Editing a nanobody against 7-carboxy-7-deazaguanine synthase

The target is 7-carboxy-7-deazaguanine synthase from a Chthoniobacterales bacterium: MRYPLAPNPIFWTIQGEGHLRGQQMCFVRLAGCSVGCPGCDTDYRKQEMATPEEIAARADAIVPANARERWVWLTGGEPTDHKLPELIAALRERRFSIALATSGHREVVAEVDWLSVSPHHPEKWVQLSGSEVKIVPGLNGFGIEDFRKARPDEQTQFVYRFVQPLSIGKQEDAESLRTCLEFLRGEPEWRLSRQDHHYWNVA

The starting binder is a nanobody (VHH): EVQLVESGGGLVQPGGSLRLSCVGSGRISSSLEMGWYRQAPGQEPEFLARITDDGFTYYADSVKGRFTISRDLAKSTVYLQMDYLKPEDTAVYYCNALIPYTFKVAWGQGTQVTVSS

Here is the predicted structure of the unmutated complex.
């Protein structure tokens, strides 16, 4: 099986978001739909394609020899638009721990070590459990309460819950940050996540 | 397969106490989070309490101060101590668990609690 890769698809960096913030890890960025998914604007004619073994070898080659952790952060467009088991198996053969980042538009059927869910549309949010959830006020025009009305907290099960300010490009939106901070005043179970890699000027 | 079995329900007078237990099999001993819910006939399920594997607890306002969640990791068991019970606490009580790797939620079959004179 071959997977479409996003530009600059495989790199070593510092995770800037969520519970794993501050950890060094390998990002593997898949492109959206490999078969011209409706609504996808990616030009697949120019996308790099790679096998699970090629992806795993590239990820392995960039891990520093003395790295404390061997994580892959599997992300990109929407990784769950692809059949992931073969890729996950190849990565595990290279002794990686696997984190999956998804919008939660599809139920995750793959087994992973960390599941990060960041819903983009309240009515399309179906993955209601995981390691963490990150709600981004302003994303696609939705606020925090739009997501919580569609999926009340009692109907979800995540170990960690974050609100994260929207970024436009590399600039954090001030109104989104204000919304996050106001929400947190009444919600002590929730935490703030920021896209700190933007401030660190890393890949 | 992961299974959860609740016990400790029964009939109790108002003001009384009960301790519910939920024993898990399979991967439950490594569950990421466990919780308690209840459902009265004709009502939506109501969240009561949850506990993470590192001991963080959270309670619904309706039971805060009266109910206490705890767990024994060695026995793969979660408990719900219920004090100062009221007739409105009458319901079927369910436990659940968040399972690592699959991130599926497993549910027990429930235990009846009836608070009545």
């Amino acid at each position: 099986m071959r997977y479409p890769l996003a530009p600059n698809p495989i790199f070593w960096t510092i995770q800037g978001e969520g519970h794993l913030r501050g950890q060094q890890m390998c990002f593997v960025r898949l492109a959206g739909c490999s078969v011209g998914c409706p609504g996808c604007d990616t030009d697949y004619r120019k996308q790099e394609m790679a096998t699970p073994e090629e992806i795993a070898a590239r990820a392995d080659a960039i891990v520093p020899a003395n790295a404390r952790e061997r994580w892959v952060w599997l992300t990109g467009g929407e990784p769950t638009d692809h059949k992931l088991p073969e890729l996950i198996a190849a990565l595990r053969e290279r002794r990686f721990s696997i984190a999956l980042a998804t919008s939660g538009h599809r139920e995750v059927v793959a087994e992973v070590d960390w599941l990060s869910v960041s819903p983009h549309h309240p009515e399309k949010w179906v993955q209601l459990s995981g390691s963490e959830v990150k709600i981004v006020p302003g994303l696609n025009g939705f606020g925090i309460e739009d997501f919580r009305k569609a999926r009340p907290d009692e109907q979800t099960q995540f170990v960690y819950r974050f609100v994260q300010p929207l970024s436009i490009g590399k600039q954090e939106d001030a109104e989104s940050l204000r919304t996050c901070l106001e929400f947190l005043r009444g919600e002590p179970e929730w935490r703030l996540s920021r896209q700190d890699h933007h401030y660190w000027n890393v890949a | 397969e992961v299974q959860l079995v609740e016990s400790g329900g029964g009939l109790v007078q108002p003001g009384g106490s009960l301790r519910l237990s939920c024993v898990g099999s399979g991967r439950i001993s490594s569950s990421l989070e466990m919780g308690w819910y209840r459902q009265a006939p004709g009502q939506e399920p109501e969240f009561l309490a949850r506990i993470t594997d590192d001991g963080f607890t959270y309670y619904a306002d309706s039971v805060k101060g009266r109910f206490t969640i705890s767990r024994d990791l060695a026995k793969s068991t979660v408990y719900l101590q219920m004090d100062y019970l009221k007739p409105e606490d009458t319901a079927v009580y369910y436990c659940n668990a968040l399972i690592p790797y699959t991130f599926k939620v497993a549910w027990g079959q429930g235990t009846q609690v009836t608070v009545s004179s």

The site consists mostly of target loops, along with the strand residues Trp114, Leu115, Tyr160 and Arg161. In the starting complex, the binder's CDR3 lies against target residues Glu111 to Leu115 and Ser129 to Ser131, and also reaches Glu107 and Gln157. CDR1 meets the target at Glu111 and Val159, while CDR2 faces Arg161 and Glu189. Two binder framework residues, Tyr37 and Phe47, contact target Glu154.

All structures and binding effects described here are computed, with nothing measured at the bench. Numbering runs sequentially along each chain and does not follow an antibody scheme. Each candidate is compared with the working design, meaning the best one so far.

1. Arg50Ser, in CDR2, makes the nanobody less likely to bind, by the model. Binder Arg50 has mixed surroundings: it forms a salt bridge with target Glu189 but also sits near the positive charge of target Arg161. Serine is short and neutral, so it escapes the repulsion, but it keeps no lasting contact with the target. The likely reading is that arginine gains more from Glu189 than it loses to Arg161. The starting sequence remains the working design.

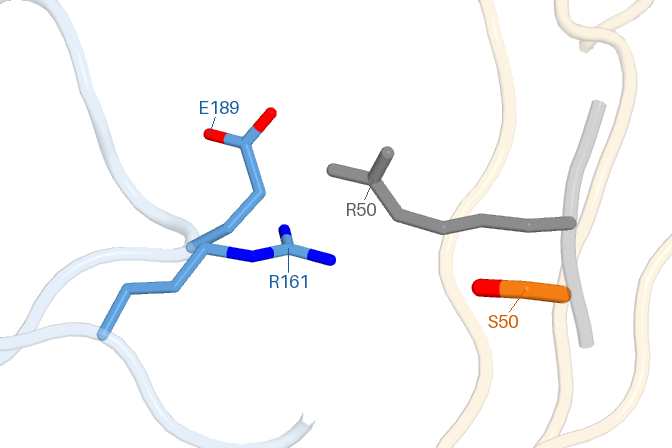
Arg50Ser with target Arg161 and Glu189, showing the old side chain in gray, the new one in orange and target residues in blue. These views use one predicted model apiece and draw its polar contacts as dashes; a bond that most other predictions lack is treated as absent in the text.

2. With Ile99Leu in CDR3, the model rates binding as more likely. Neither side chain has a consistent contact with the target. Elsewhere, binder Leu32 loses its packing against target Val159, and binder Arg50 loses its salt bridge to target Glu189, so the contacts do not explain the gain. Moving the side chain's branch away from the backbone might suit the shape of the loop, though that is a guess. Leu99 goes into the working design.

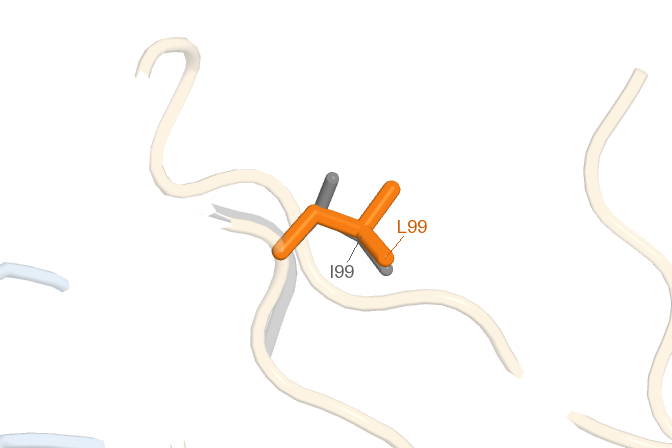
Ile99Leu, with no target residue near enough to be drawn.

3. Leu98Ile, one position earlier in CDR3, gives a candidate that is predicted to be far less likely to bind. Leucine lightly brushes target Ser129, Gly130, Gln157 and Val159. Isoleucine instead rests against target Gln157 and Phe158, and binder Leu32 regains its contact with target Val159. Those contacts alone would not suggest a large loss. Isoleucine branches right beside the backbone, which may disturb the base of CDR3, or leucine's light reach across two target loops may matter. Leu98 stays.

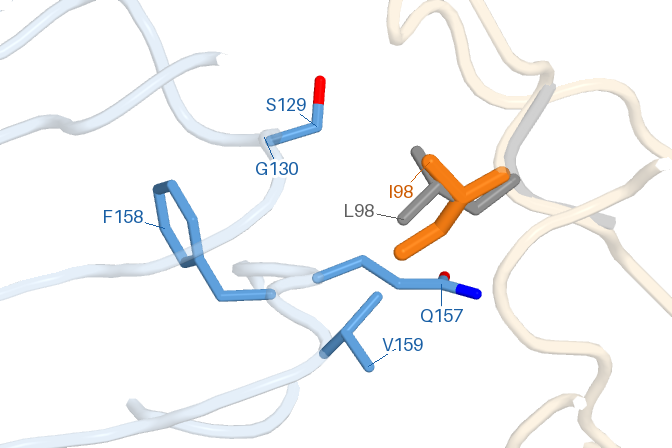
Leu98Ile with target Ser129, Gly130, Gln157, Phe158 and Val159.

4. Phe103Tyr, also in CDR3, leaves the modelled likelihood of binding about the same. The phenylalanine ring nestles among target Val112, Trp114, Leu115, Gly130 and Ser131, while its backbone hydrogen-bonds to target Ser129. Tyrosine keeps all of this and adds hydrogen bonds to target Ser131 and to the target backbone at Val112, Asp113 and Trp114. Binder Leu32 also returns to target Val159. A hydroxyl must give up its bonds with water to enter an interface, which may cancel the benefit of the new ones. The working design keeps Phe103.

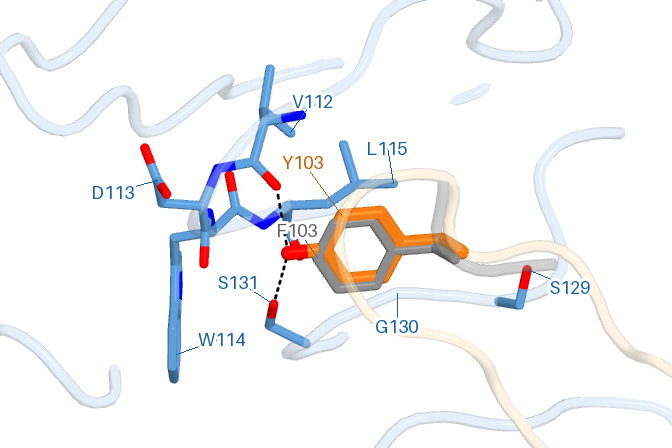
Phe103Tyr among target residues Val112 to Leu115 and Ser129 to Ser131.

5. Lys104Gly, in CDR3, makes binding far less likely in the model. Lysine forms a salt bridge with target Glu107, whereas the glycine candidate cannot be placed reliably on the target at all. The edit removes a positive charge and adds backbone flexibility right beside binder Phe103. Either could be responsible, and this candidate does not separate them. Lys104 is retained.

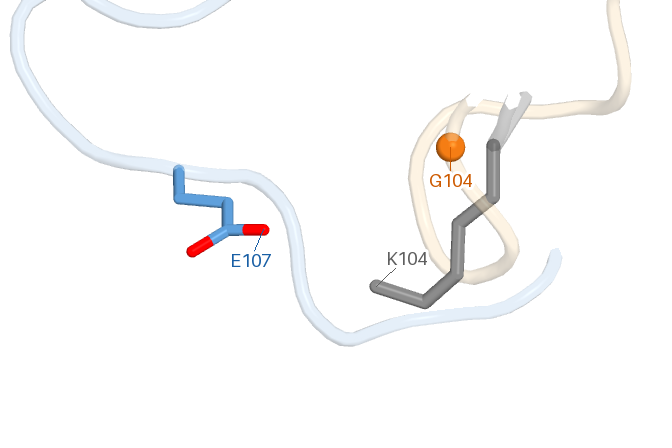
Lys104Gly with target Glu107, the variant being laid onto the earlier design's pose.

6. The Phe103Val candidate is much less likely to bind, according to the model. The binder's aromatic ring spans the two target segments around Trp114 and Gly130, and with valine in its place no dependable binding arrangement emerges. Valine is still hydrophobic, but it is probably too short to fill that space, and its branching may also suit the loop poorly. The edit is dropped.

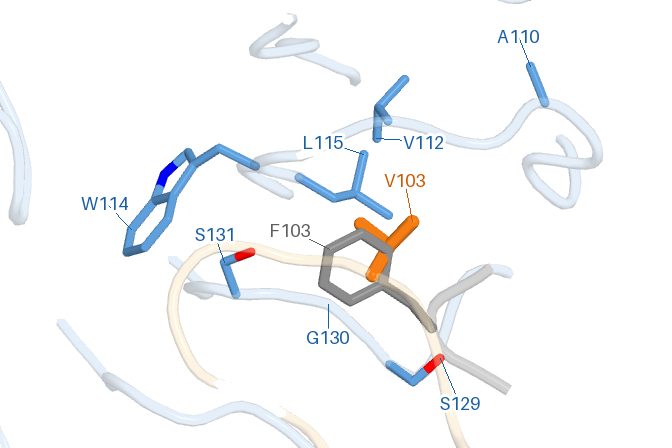
Phe103Val with target residues including Val112, Trp114, Leu115 and Gly130.

7. Tyr58Lys, in CDR2, raises the predicted likelihood of binding. Tyrosine lies against target Glu189, and lysine turns that contact into a salt bridge. A flexible side chain ending in a positive charge is a natural partner for a carboxylate, so better charge pairing is the probable source of the gain. The working design now carries Lys58 as well as Leu99.

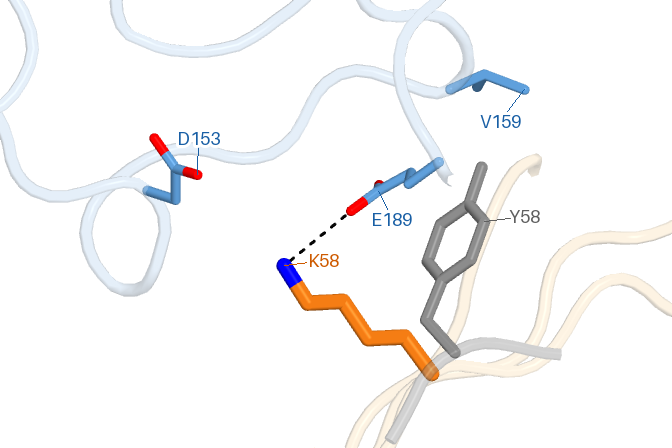
Tyr58Lys with target Asp153, Val159 and Glu189.

8. Met34Leu, in CDR1, makes no real difference to how likely the model finds binding. Neither residue holds a contact with the target. This position usually points into the core of a nanobody, where one medium-sized hydrophobic side chain can often stand in for another, and that would fit the result. Met34 remains in the working design.

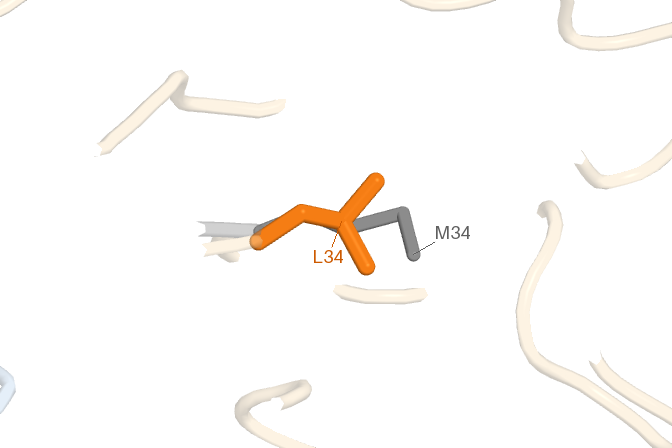
Met34Leu, with no target residue within drawing distance.

9. Leu98Ile, now made on the working design that carries Lys58, comes out less likely to bind in the prediction. Leucine's glancing contacts with target Ser129, Gly130, Gln157 and Val159 give way to packing against Gln157 alone. The loss is smaller than in candidate 3 but runs in the same direction. Since the two side chains have the same size and similar hydrophobicity, the preference for leucine probably comes from shape. The edit is not kept.

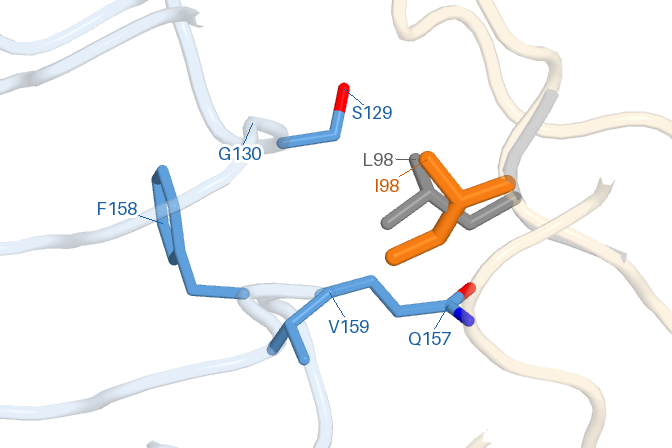
Leu98Ile beside target Ser129, Gly130 and Gln157 to Val159.

10. For Tyr101Asp in CDR3, the computed likelihood of binding falls sharply. Tyrosine leans on target Glu111 and Asp113, and its backbone hydrogen-bonds to the backbone of target Val112. Aspartate keeps that hydrogen bond and the contact with Glu111, but it puts a negative charge close to both acidic residues. Repulsion, perhaps together with the loss of the ring's broad surface, is the likely cause. Tyr101 stays in place.

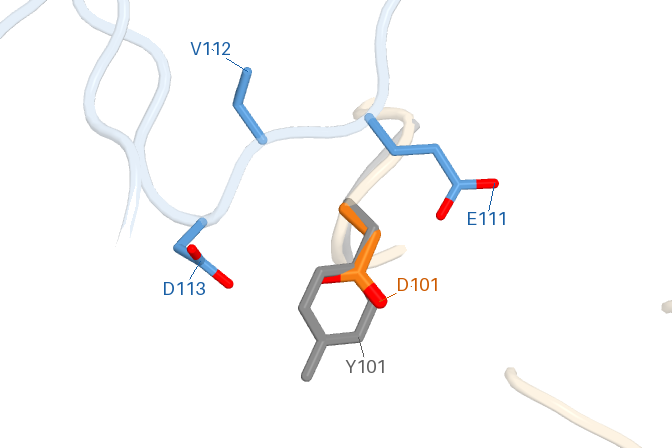
Tyr101Asp with target Glu111, Val112 and Asp113.

11. Phe56Asn, in CDR2, is less likely to bind than the working design, by the model. The phenylalanine ring rests on target Glu189, while asparagine finds no stable contact. A polar residue might seem the better neighbor for glutamate, but glutamate also has a short hydrocarbon stem that a ring can cover. Losing that kind of packing plausibly explains the result, and the working design is unchanged.

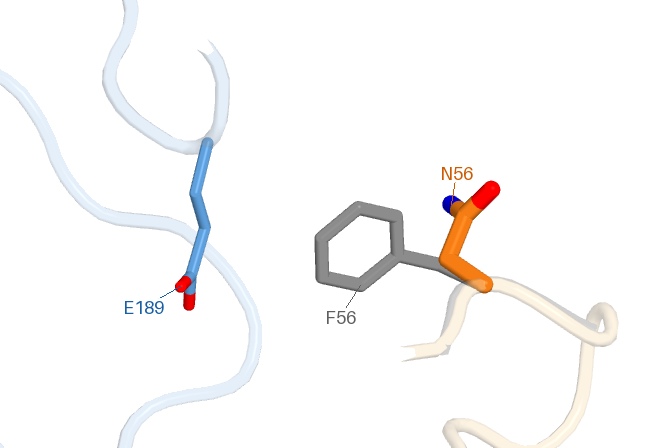
Phe56Asn with target Glu189.

12. Phe56Val, at the same position, also lowers the modelled chance of binding. Like asparagine, valine fails to maintain the ring's contact with target Glu189. With a small polar residue and a small hydrophobic one both falling short, the position seems to need reach or a flat aromatic surface. Phe56 is kept.

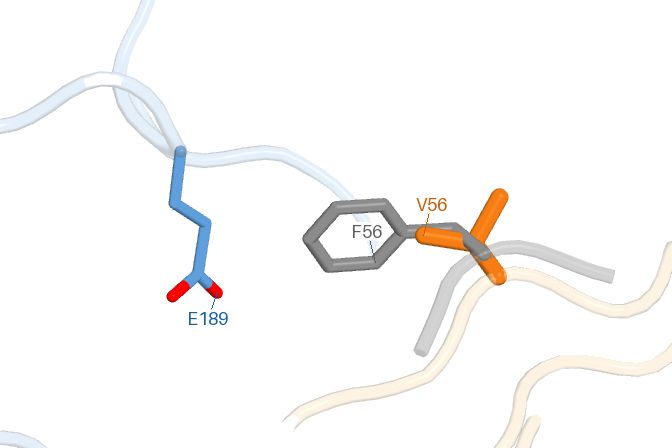
Phe56Val with target Glu189.

13. With Phe103Pro in CDR3, the nanobody is predicted to be far less likely to bind. The model settles on no trustworthy placement for this candidate. Proline lacks the aromatic ring that fits against target Val112, Trp114 and Leu115, and it also restricts the backbone and has no amide hydrogen to donate. Since tyrosine is tolerated here and valine is not, loss of the large ring is the simplest common explanation. The working design retains Phe103.

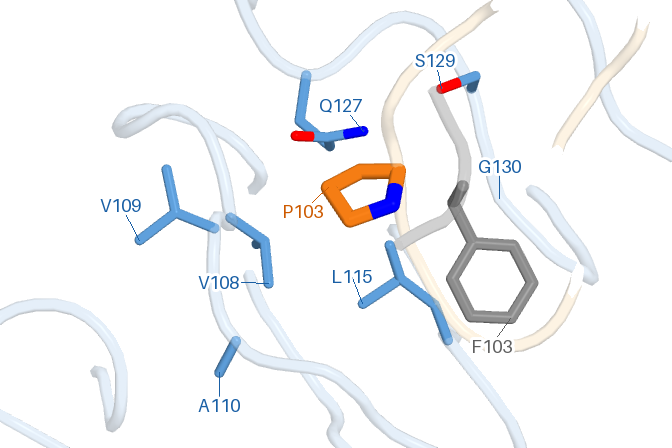
Phe103Pro with target residues including Ala110, Leu115, Gln127, Ser129 and Gly130.

14. Val105Leu, near the end of CDR3, yields a candidate that the model considers less likely to bind. Both side chains sit against target Gln157, so the extra carbon brings no new partner. Meanwhile, binder Tyr37 loses its hydrogen bond to the backbone of target Glu154. The longer side chain may shift the two surfaces enough to break this framework contact. Val105 stays.

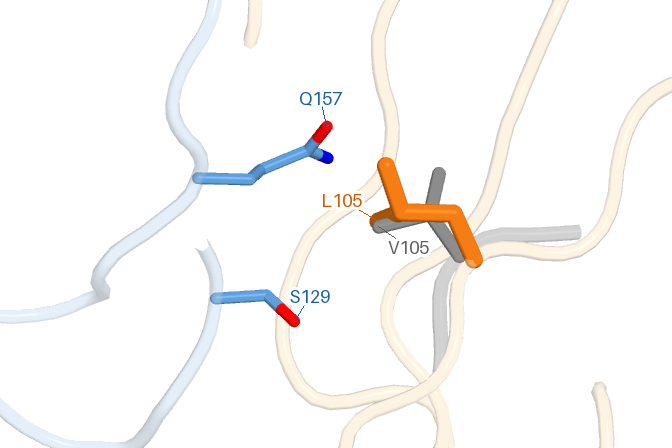
Val105Leu with target Ser129 and Gln157.

15. Glu33Leu, in CDR1, makes binding more likely, by the model. Glutamate hydrogen-bonds to target Gln157, whereas leucine packs against both Gln157 and the neighboring Phe158. Target Gln157 also loses its hydrogen bond with binder Asn96 and gains one with binder Tyr37, so it still has a polar partner. The benefit may come from added hydrophobic contact, from removing a negative charge opposite a largely acidic site, or from both. Leu33 joins the working design.

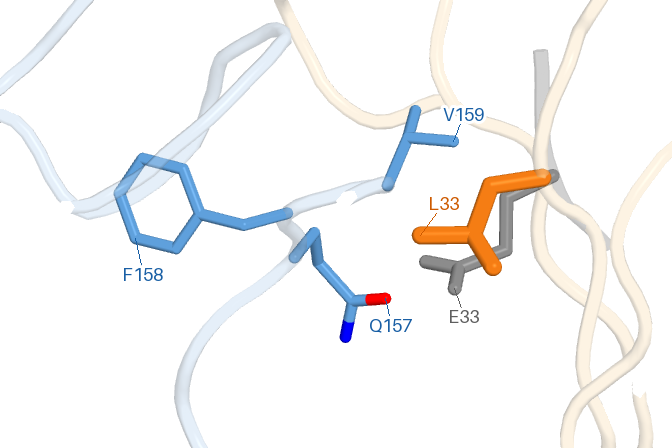
Glu33Leu with target Gln157, Phe158 and Val159.

16. Asp53Phe, in CDR2, is about as likely to bind as the working design in the prediction. Aspartate has no persistent contact with the target, while phenylalanine reaches target Val159. The pairing is chemically reasonable, and the contacts do not show why it brings no gain. The ring may simply stay too exposed to contribute much. Asp53 is retained.

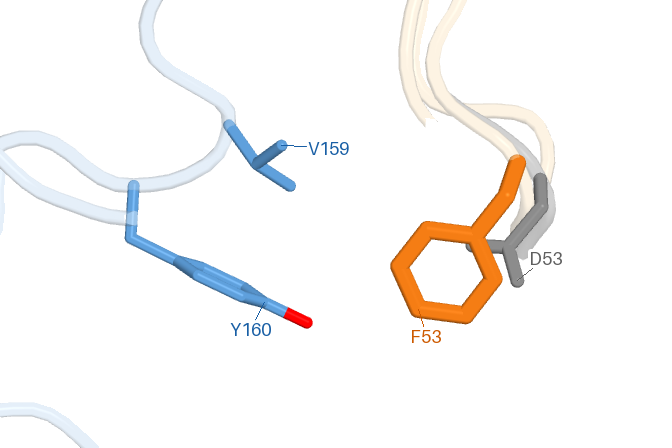
Asp53Phe with target Val159 and Tyr160.

The best design overall carries Glu33Leu, Tyr58Lys and Ile99Leu: EVQLVESGGGLVQPGGSLRLSCVGSGRISSSLLMGWYRQAPGQEPEFLARITDDGFTKYADSVKGRFTISRDLAKSTVYLQMDYLKPEDTAVYYCNALLPYTFKVAWGQGTQVTVSS

By the model, it is far more likely to bind than the starting nanobody, and its interface is predicted with confidence. The two contacts lost in candidate 2, binder Leu32 with target Val159 and binder Arg50 with target Glu189, are both present in this complex.

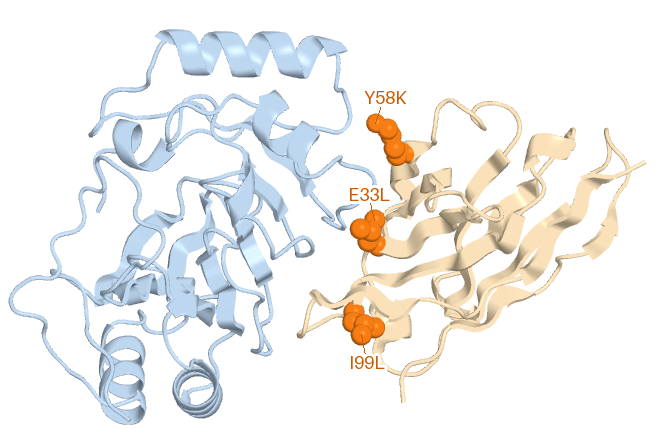
The whole final complex, with the target in pale blue, the binder in pale orange and the side chains that differ from the start as orange spheres.

For this target, the predictions favor a large aromatic residue at binder position 103, set between target Val112 to Leu115 and Ser129 to Ser131. Phenylalanine and tyrosine do about equally well there. Nearby, they favor binder Tyr101 against target Glu111 and lysine over glycine at binder position 104, although that lysine's salt bridge to target Glu107 is not among the final contacts. Around target Glu189, the preferred binder residues are two positive side chains, Arg50 and Lys58, plus the ring of Phe56. Around target Gln157 and Phe158, the model prefers closely fitted aliphatic side chains, namely binder Leu33, Leu98 and Val105, with binder Tyr37 supplying hydrogen bonds. Leucine is also favored over isoleucine at binder position 99, for reasons the contacts do not reveal.

The predictions argue against valine or proline at binder position 103, a negative charge at 101, glycine at 104, and short side chains at 50 or 56. They also disfavor two edits that look conservative, isoleucine at 98 and leucine at 105, which suggests that side-chain shape matters at the base of CDR3 even when the chemistry hardly changes.